The target is a DUF1330 domain-containing protein from Stappiaceae.

Target sequence: MKKGYIVARVQIHDPEGFKTYLDIGLPSLDRFGGRSLVLGGQYTTFEGQERERHVVIEFDSYQTALDCYNSPEYQAAAEIRKRYAETDLVVVEGT

Starting minibinder sequence: SREELKREAFRELYRLLMERARYILRVRRRGESEEEKARAREILDKIEELFEEGMREGGVDYSKVLERVSELIEELAQ

All structures and binding outcomes described here are computed predictions, not measurements.

## Design 1: position 71

Glu71Met replaces a glutamate in the binder's third helix that rests against target Arg31. The design ranks higher than the starting sequence and becomes the incumbent, the base for further replacements. Methionine lies against the same arginine, so the gain may come from a better nonpolar match to that residue's aliphatic stem.

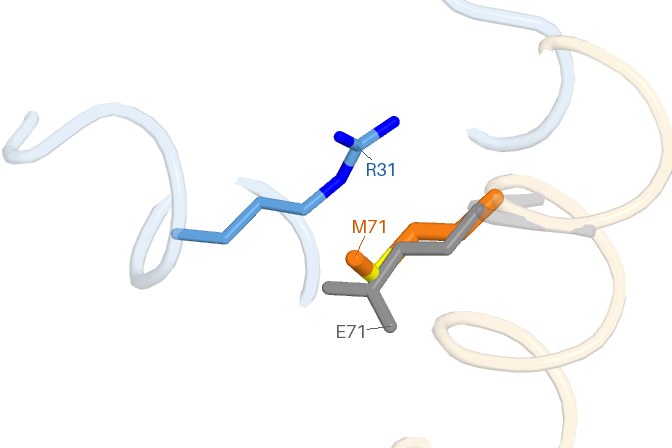
Glu71Met beside target Arg31, with the old side chain in gray, the new one in orange and the target in blue. Dashes in these pictures mark polar contacts in a single prediction; a bond that most other predictions lack is treated as absent in the text.

## Design 2: positions 12, 66 and 70

Glu12Thr/Leu66Ala/Ser70Asp spans two helices. In helix 1, Glu12 touches target Ile80 and forms a salt bridge with target Arg83. In helix 3, Leu66 grazes target Ile24, while Ser70 sits against target Pro72 and hydrogen-bonds to target Arg31 and Glu73.

The calculation strongly disfavors the combination. The binder shifts: Thr12 meets target Ala76, Ala66 meets target Glu73, and Asp70 pairs with target Arg31. Binder Glu8 takes over the bridge to Arg83, but binder Leu13 loses target Ile24 and Ala76. The new charge pairs apparently cannot make up for the disturbed hydrophobic packing.

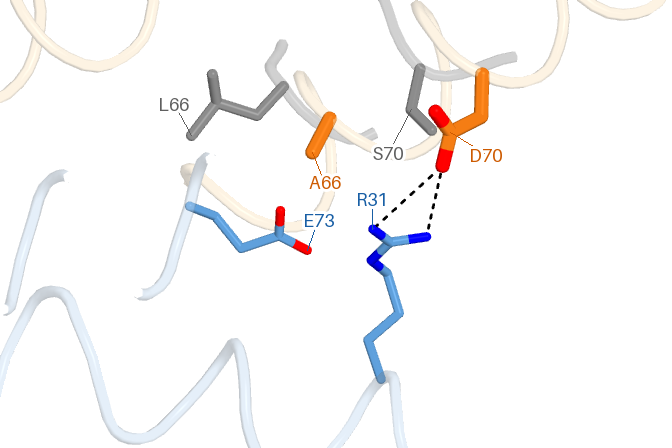
Ser70Asp and Leu66Ala with target Arg31 and Glu73, the earlier binder superposed on the new pose.

## Design 3: positions 12, 62 and 74

Glu12Pro/Tyr62Phe/Glu74Gln alters the partner of target Arg83 and two helix 3 residues: Tyr62, which lies on target Ile24, and Glu74, which bridges to target Arg31 and touches target Pro72. The design scores far below the incumbent, and no reliable binding arrangement emerges. Proline probably disrupts helix 1, and two salt-bridging charges disappear, but these effects cannot be separated.

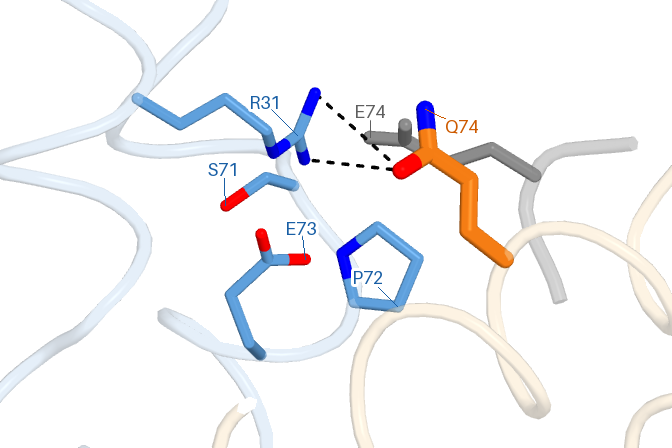
Glu74Gln with target Arg31, Ser71, Pro72 and Glu73.

## Design 4: position 16

Leu16Met changes a helix 1 leucine nestled against target Ala76, Glu79 and Ile80. Predicted binding is much weaker, and the binder can no longer be placed with confidence. Both side chains are hydrophobic, which suggests that shape matters here: branched leucine may fit the target helix in a way that longer, more flexible methionine does not.

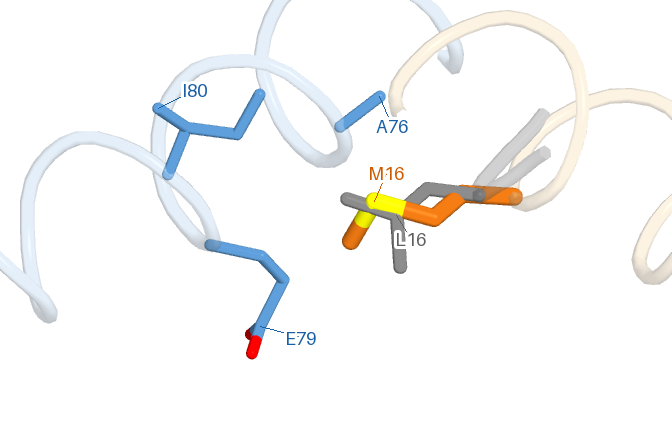
Leu16Met with target Ala76, Glu79 and Ile80.

## Design 5: positions 2 and 13

Arg2Tyr/Leu13Phe places two aromatic rings in helix 1. Arg2 only brushes target Glu16, Lys19, Thr20 and Asp23, whereas Leu13 sits among target Ile24, Ala76, Ala77 and Ile80.

The pair is favored by the calculation and joins Met71 in the incumbent. Tyr2 lies along target Lys19 and Thr20 and hydrogen-bonds to target Asp23. Phe13 keeps the leucine's partners and adds target Gly25, while binder Leu66 settles onto target Ile24. Fuller occupation of the hydrophobic patch and a better anchored helix end are both plausible contributors.

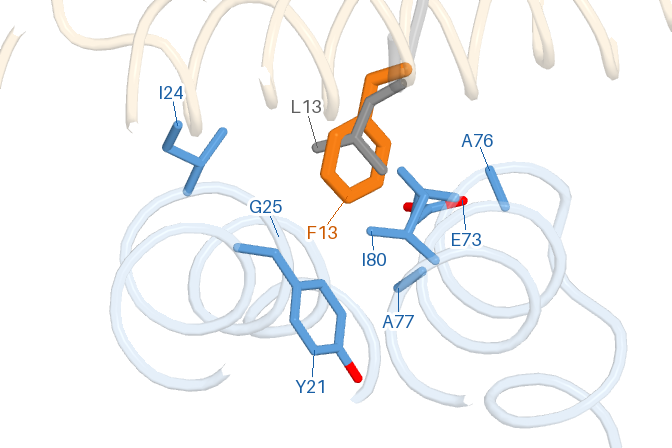
Leu13Phe among target residues including Ile24, Gly25, Ala76, Ala77 and Ile80.

## Design 6: position 6

Lys6Gln removes the charge from a helix 1 residue that leans on target Ile24. The ranking is essentially unchanged, and Lys6 stays. Glutamine touches the same isoleucine, so this contact probably depends on the side chain's methylene groups more than on its charged tip.

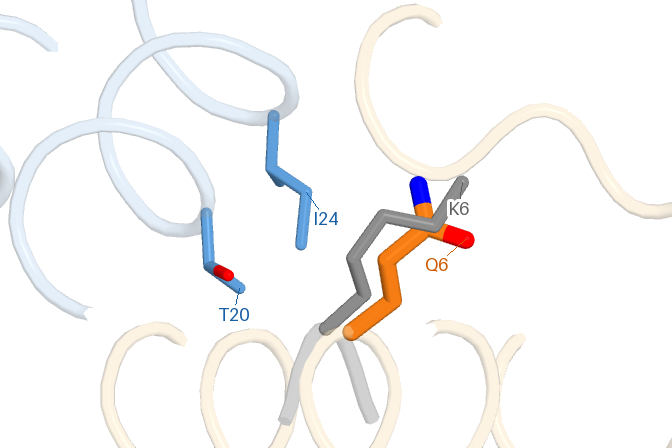
Lys6Gln with target Thr20 and Ile24.

## Design 7: position 15

Arg15His replaces a helix 1 arginine whose positive charge lies near that of target Arg83. The design scores about level with the incumbent and is not carried forward. Histidine makes no lasting contact with the target. Removing the like-charge pairing brings no clear benefit, which suggests that the repulsion costs little.

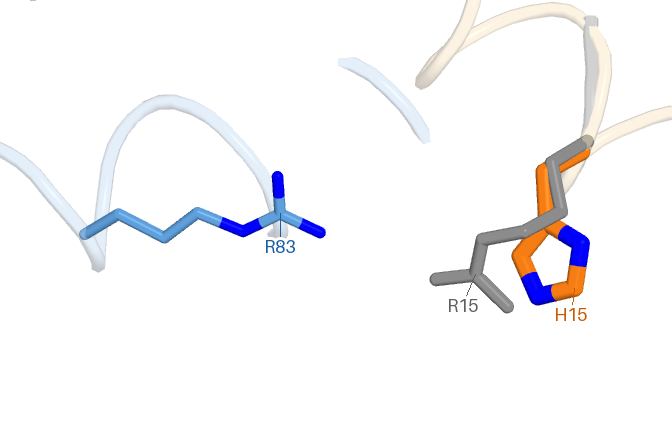
Arg15His with target Arg83.

## Design 8: positions 2, 5 and 12

Tyr2Phe/Leu5Phe/Glu12Gln runs along helix 1. Tyr2 hydrogen-bonds to target Asp23, Leu5 touches target Glu16 and Thr20, and Glu12 pairs with target Arg83. This design ranks far lower, with no dependable model of the complex. Losing both the tyrosine hydroxyl and the glutamate charge may remove polar anchors that position the helix, though the added bulk at position 5 could also contribute.

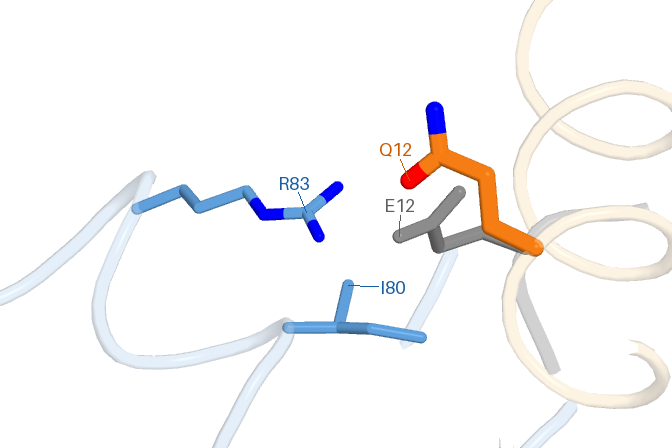
Glu12Gln, superposed on the earlier design's pose, with target Ile80 and Arg83.

## Design 9: position 74

Glu74Pro replaces the helix 3 glutamate that bridges to target Arg31, touches target Pro72 and lies near the like charge of target Glu73. The replacement is expected to hurt considerably. Pro74 has no stable target contact, and the binder moves, with its Glu12 leaving target Ile80 and Arg83 and its Glu8 pairing with that arginine instead. The cause could be the lost bridge to Arg31, distortion of the helix by proline, or both.

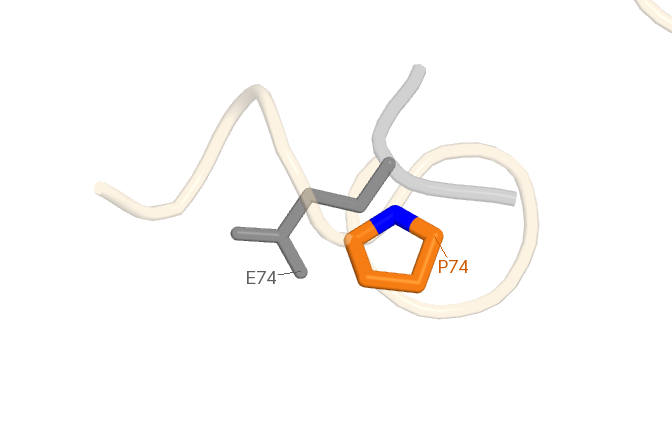
Glu74Pro, with the earlier binder superposed on the new pose and no target residue near enough to draw.

## Design 10: positions 6 and 63

Lys6Met/Ser63Thr changes two neighbors of target Ile24. Lys6 rests on it, while Ser63 in helix 3 hydrogen-bonds to the target backbone at Asp23 and Ile24 and touches target Pro27.

Predicted binding is far weaker. Met6 contacts target Asp23 and Ile24, and Thr63 still touches Pro27 but loses the backbone hydrogen bonds. Threonine's extra methyl group may keep its hydroxyl from lining up with the backbone. Since position 6 tolerates glutamine, Ser63Thr is the likelier cause, although it is not tested alone.

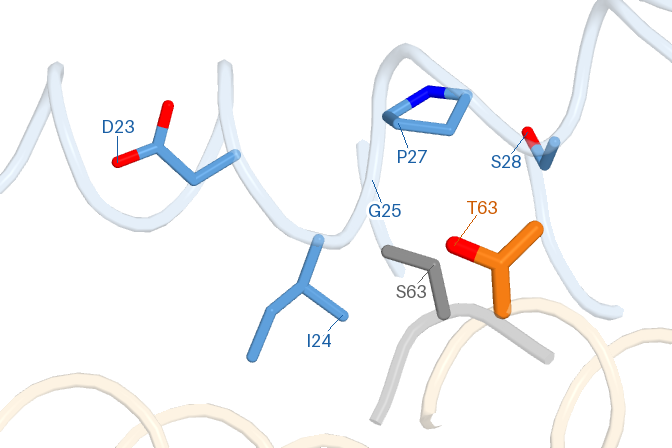
Ser63Thr with target Asp23, Ile24, Gly25, Pro27 and Ser28.

## Design 11: positions 2, 67 and 74

In Tyr2Asp/Glu67Trp/Glu74Lys, the outgoing Tyr2 contacts target Lys19, Thr20 and Asp23, Glu67 in helix 3 lies against target Ser28 and Arg31, and Glu74 bridges to that arginine. The set is heavily disfavored, and the binder's placement becomes uncertain. Repulsion is a reasonable explanation, since Asp2 would face target Asp23 and Lys74 would face target Arg31. The large tryptophan may add crowding.

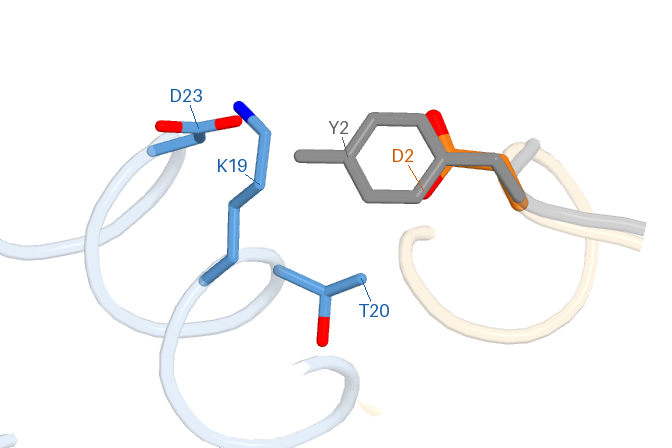
Tyr2Asp, superposed on the earlier design's pose, with target Lys19, Thr20 and Asp23.

## Design 12: positions 12 and 73

Glu12Asp/Ile73Val shortens two side chains by one carbon each. Glu12 contacts target Ile80 and Arg83, and Ile73 in helix 3 touches target Pro72. The design scores below the incumbent. Asp12 keeps the salt bridge and the Ile80 contact but no longer lies along Arg83. Val73 still reaches Pro72, while binder Leu66 loses target Ile24. The shorter side chains may preserve the chemistry yet loosen the fit.

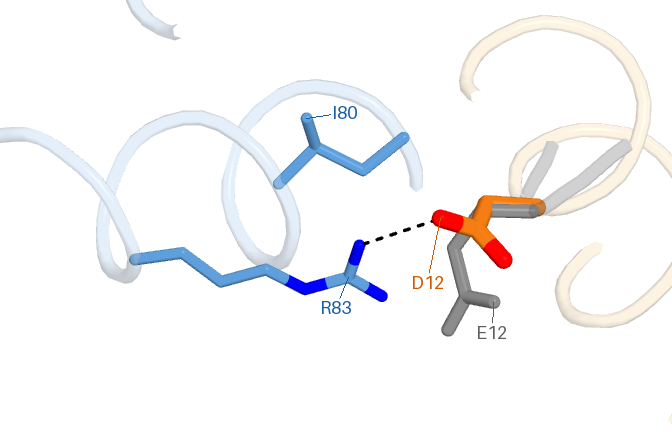
Glu12Asp with target Ile80 and Arg83.

## Design 13: positions 13 and 15

Phe13Tyr/Arg15Glu adds a hydroxyl to the ring lying between target Ile24 and Ile80, and reverses the charge near target Arg83. Predicted binding is about the same, so the incumbent stands.

Tyr13 retains the ring's contacts and reaches target Tyr21, hydrogen-bonding to its backbone. Glu15 finds no steady partner. Elsewhere, binder Arg20 gains a hydrogen bond to the backbone of target Asn70, while binder Glu12 loses its packing against target Ile80 and Arg83. These gains and losses may cancel.

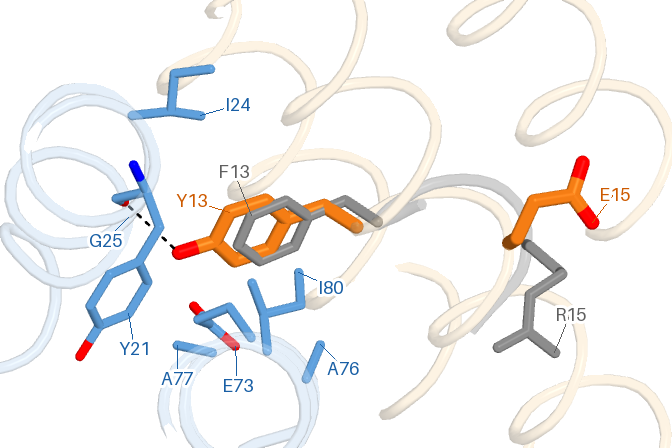
Phe13Tyr and Arg15Glu with target residues including Tyr21, Ile24, Ala76 and Ile80.

## Design 14: positions 10 and 13

Phe10Met/Phe13Val exchanges two helix 1 rings for aliphatic side chains. Phe10 only skims target Ile24, while Phe13 spans target Ile24, Gly25, Ala76, Ala77 and Ile80. The result ranks lower. Met10 gains a firmer contact with Ile24, but Val13 reaches only Ala76 and Ile80, and binder Lys6 and Tyr62 both lose Ile24. Valine is probably too small to span the patch.

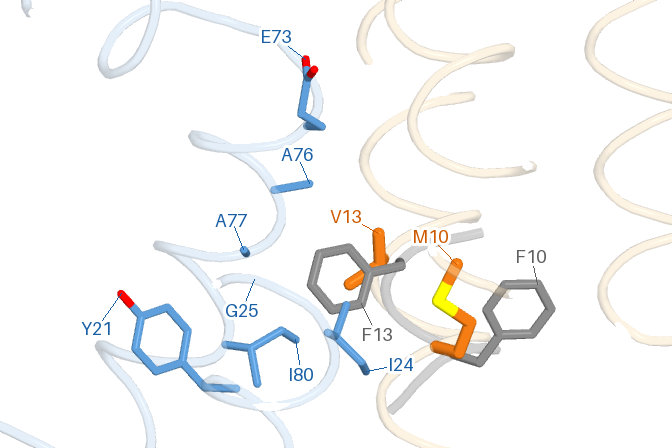
Phe13Val and Phe10Met with target residues including Ile24, Gly25, Ala76 and Ile80.

## Design 15: positions 20, 67 and 70

Arg20Lys/Glu67Val/Ser70Gly involves both contact helices. Arg20 in helix 1 touches target Pro72, Glu67 lies on target Ser28 and Arg31, and Ser70 contacts target Pro72 and hydrogen-bonds to target Glu73.

The calculation shows no clear preference, and the incumbent is retained. Lys20 and Val67 keep their predecessors' partners, while Gly70 makes only glancing contact and gives up the hydrogen bonds. Those bonds therefore seem dispensable, unless the other replacements offset their loss.

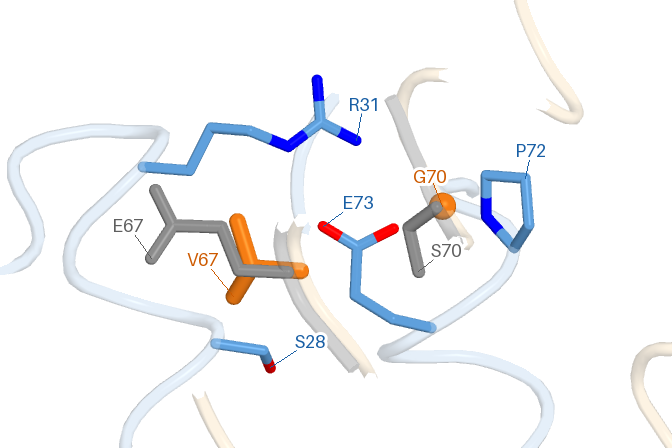
Ser70Gly and Glu67Val with target Ser28, Arg31, Pro72 and Glu73.

## Design 16: positions 9, 26 and 70

Ala9Ser/Arg26Glu/Ser70Gly again replaces the serine bonded to target Glu73, along with two helix 1 residues: Ala9, which touches target Tyr21, and Arg26, which has no regular target partner. The design scores above the incumbent, and all three replacements are carried forward.

Ser9 rests on target Thr20 and hydrogen-bonds to it, and binder Glu67 gains a hydrogen bond to the backbone of target Arg31. Glu26 has no steady contact, and Gly70 only grazes the target. The new bonds may explain the gain, but an effect of overall charge or of the glycine cannot be excluded.

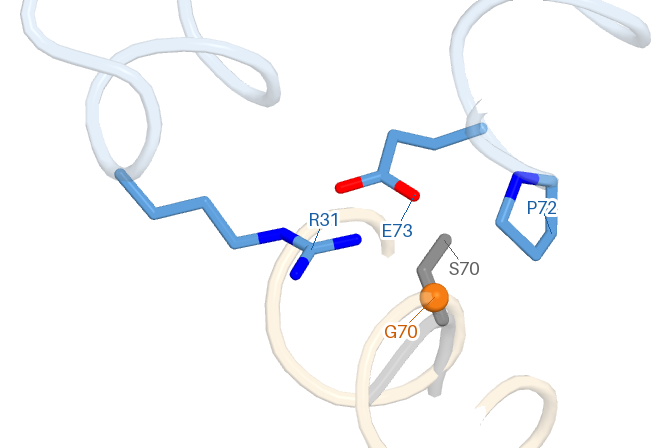
Ser70Gly with target Arg31, Pro72 and Glu73.

## Design 17: position 20

Arg20Glu reverses the charge of the helix 1 residue lying against target Pro72. It ranks far lower and yields no trustworthy bound structure. With lysine tolerated in design 15, the position seems to prefer a long, positive side chain. The proline contact alone does not explain a charge preference, though repulsion from target Glu73 is a possibility.

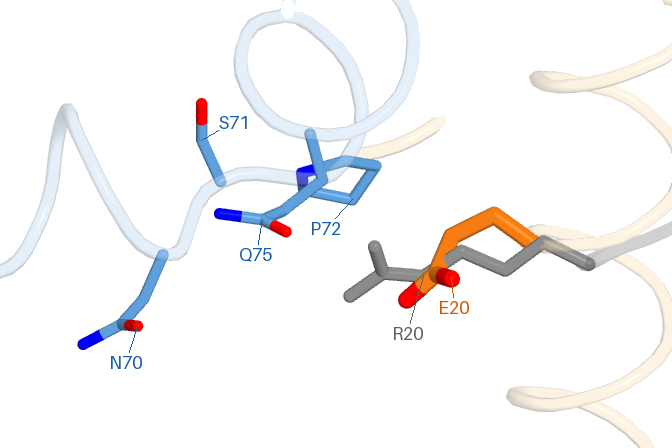
Arg20Glu with target Asn70, Ser71, Pro72 and Gln75.

## Design 18: positions 13, 16 and 63

Phe13Ala/Leu16Ile/Ser63Gly changes the ring in the hydrophobic patch, the leucine on target Ala76 and Ile80, and the serine bonded to the target backbone at Asp23 and Ile24. Together they are expected to hurt. Ala13 and Gly63 scarcely reach the target, and Ile16 touches target Ala76 and Glu79 but not Ile80. Lost packing and lost hydrogen bonds probably share the responsibility.

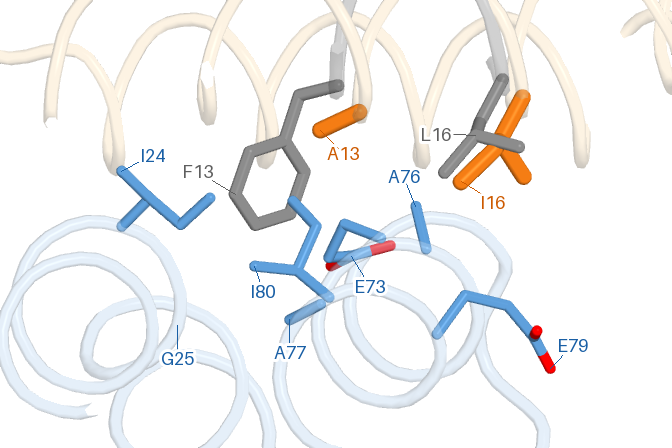
Phe13Ala and Leu16Ile with target residues including Ile24, Ala76, Glu79 and Ile80.

## Design 19: positions 5 and 13

Leu5Arg/Phe13Ala replaces the leucine touching target Glu16 and the ring between target Ile24 and Ile80. Predicted binding is weaker. Arg5 forms salt bridges with target Asp14 and Glu16, but Ala13 makes only marginal contact, and binder Ser63 and Leu66 lose their packing on target Pro27 and Ile24, respectively. Charge pairs at the rim apparently do not compensate for an underfilled center.

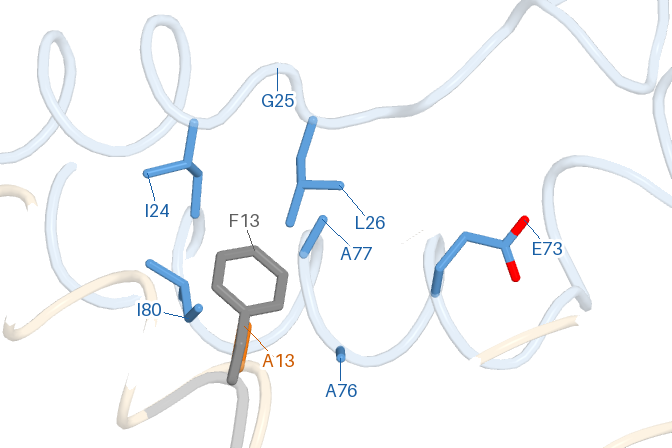
Phe13Ala with target residues including Ile24, Leu26, Ala76 and Ile80.

## The resulting binder

Design 16 is the best overall and ranks far above the starting sequence. It carries Arg2Tyr/Ala9Ser/Leu13Phe/Arg26Glu/Ser70Gly/Glu71Met, and its interface is predicted with confidence.

Final sequence: SYEELKRESFREFYRLLMERARYILEVRRRGESEEEKARAREILDKIEELFEEGMREGGVDYSKVLERVGMLIEELAQ

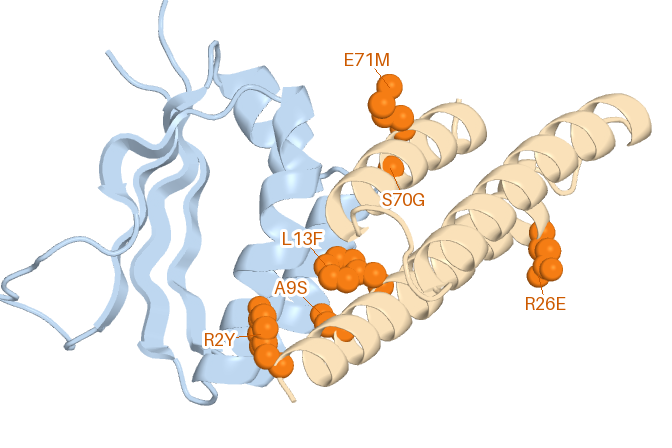
The whole final complex, with the target in pale blue, the binder in pale orange and the side chains that differ from the start as orange spheres.

## What the predictions favor

The predictions favor a well-filled hydrophobic center. Binder position 13 does best with an aromatic ring, phenylalanine or tyrosine, spanning target Ile24, Gly25, Ala76, Ala77 and Ile80. Leucine is preferred beside it at position 16. Binder Tyr62 and Leu66 cover target Ile24, while binder Leu17 and Ile73 cover target Pro72.

Around this center, the higher-ranking designs keep specific polar contacts: binder Glu12 with target Arg83, binder Glu74 with target Arg31, and binder Ser63 with the target backbone. They also favor tyrosine at position 2 for target Asp23, serine at 9 for target Thr20, arginine or lysine at 20, and methionine at 71. Only the preferences at 16, 20, 71 and 74 have support from single replacements; the others are inferred from combinations.

There is some freedom elsewhere, with glutamine tolerated at 6, histidine or glutamate at 15, valine at 67 and glycine at 70. The calculations argue against proline in the contact helices, small residues at 13, methionine at 16 and glutamate at 20. With less certainty, they also discourage threonine at 63, shortening or neutralizing Glu12, and placing like charges opposite target Asp23 or Arg31.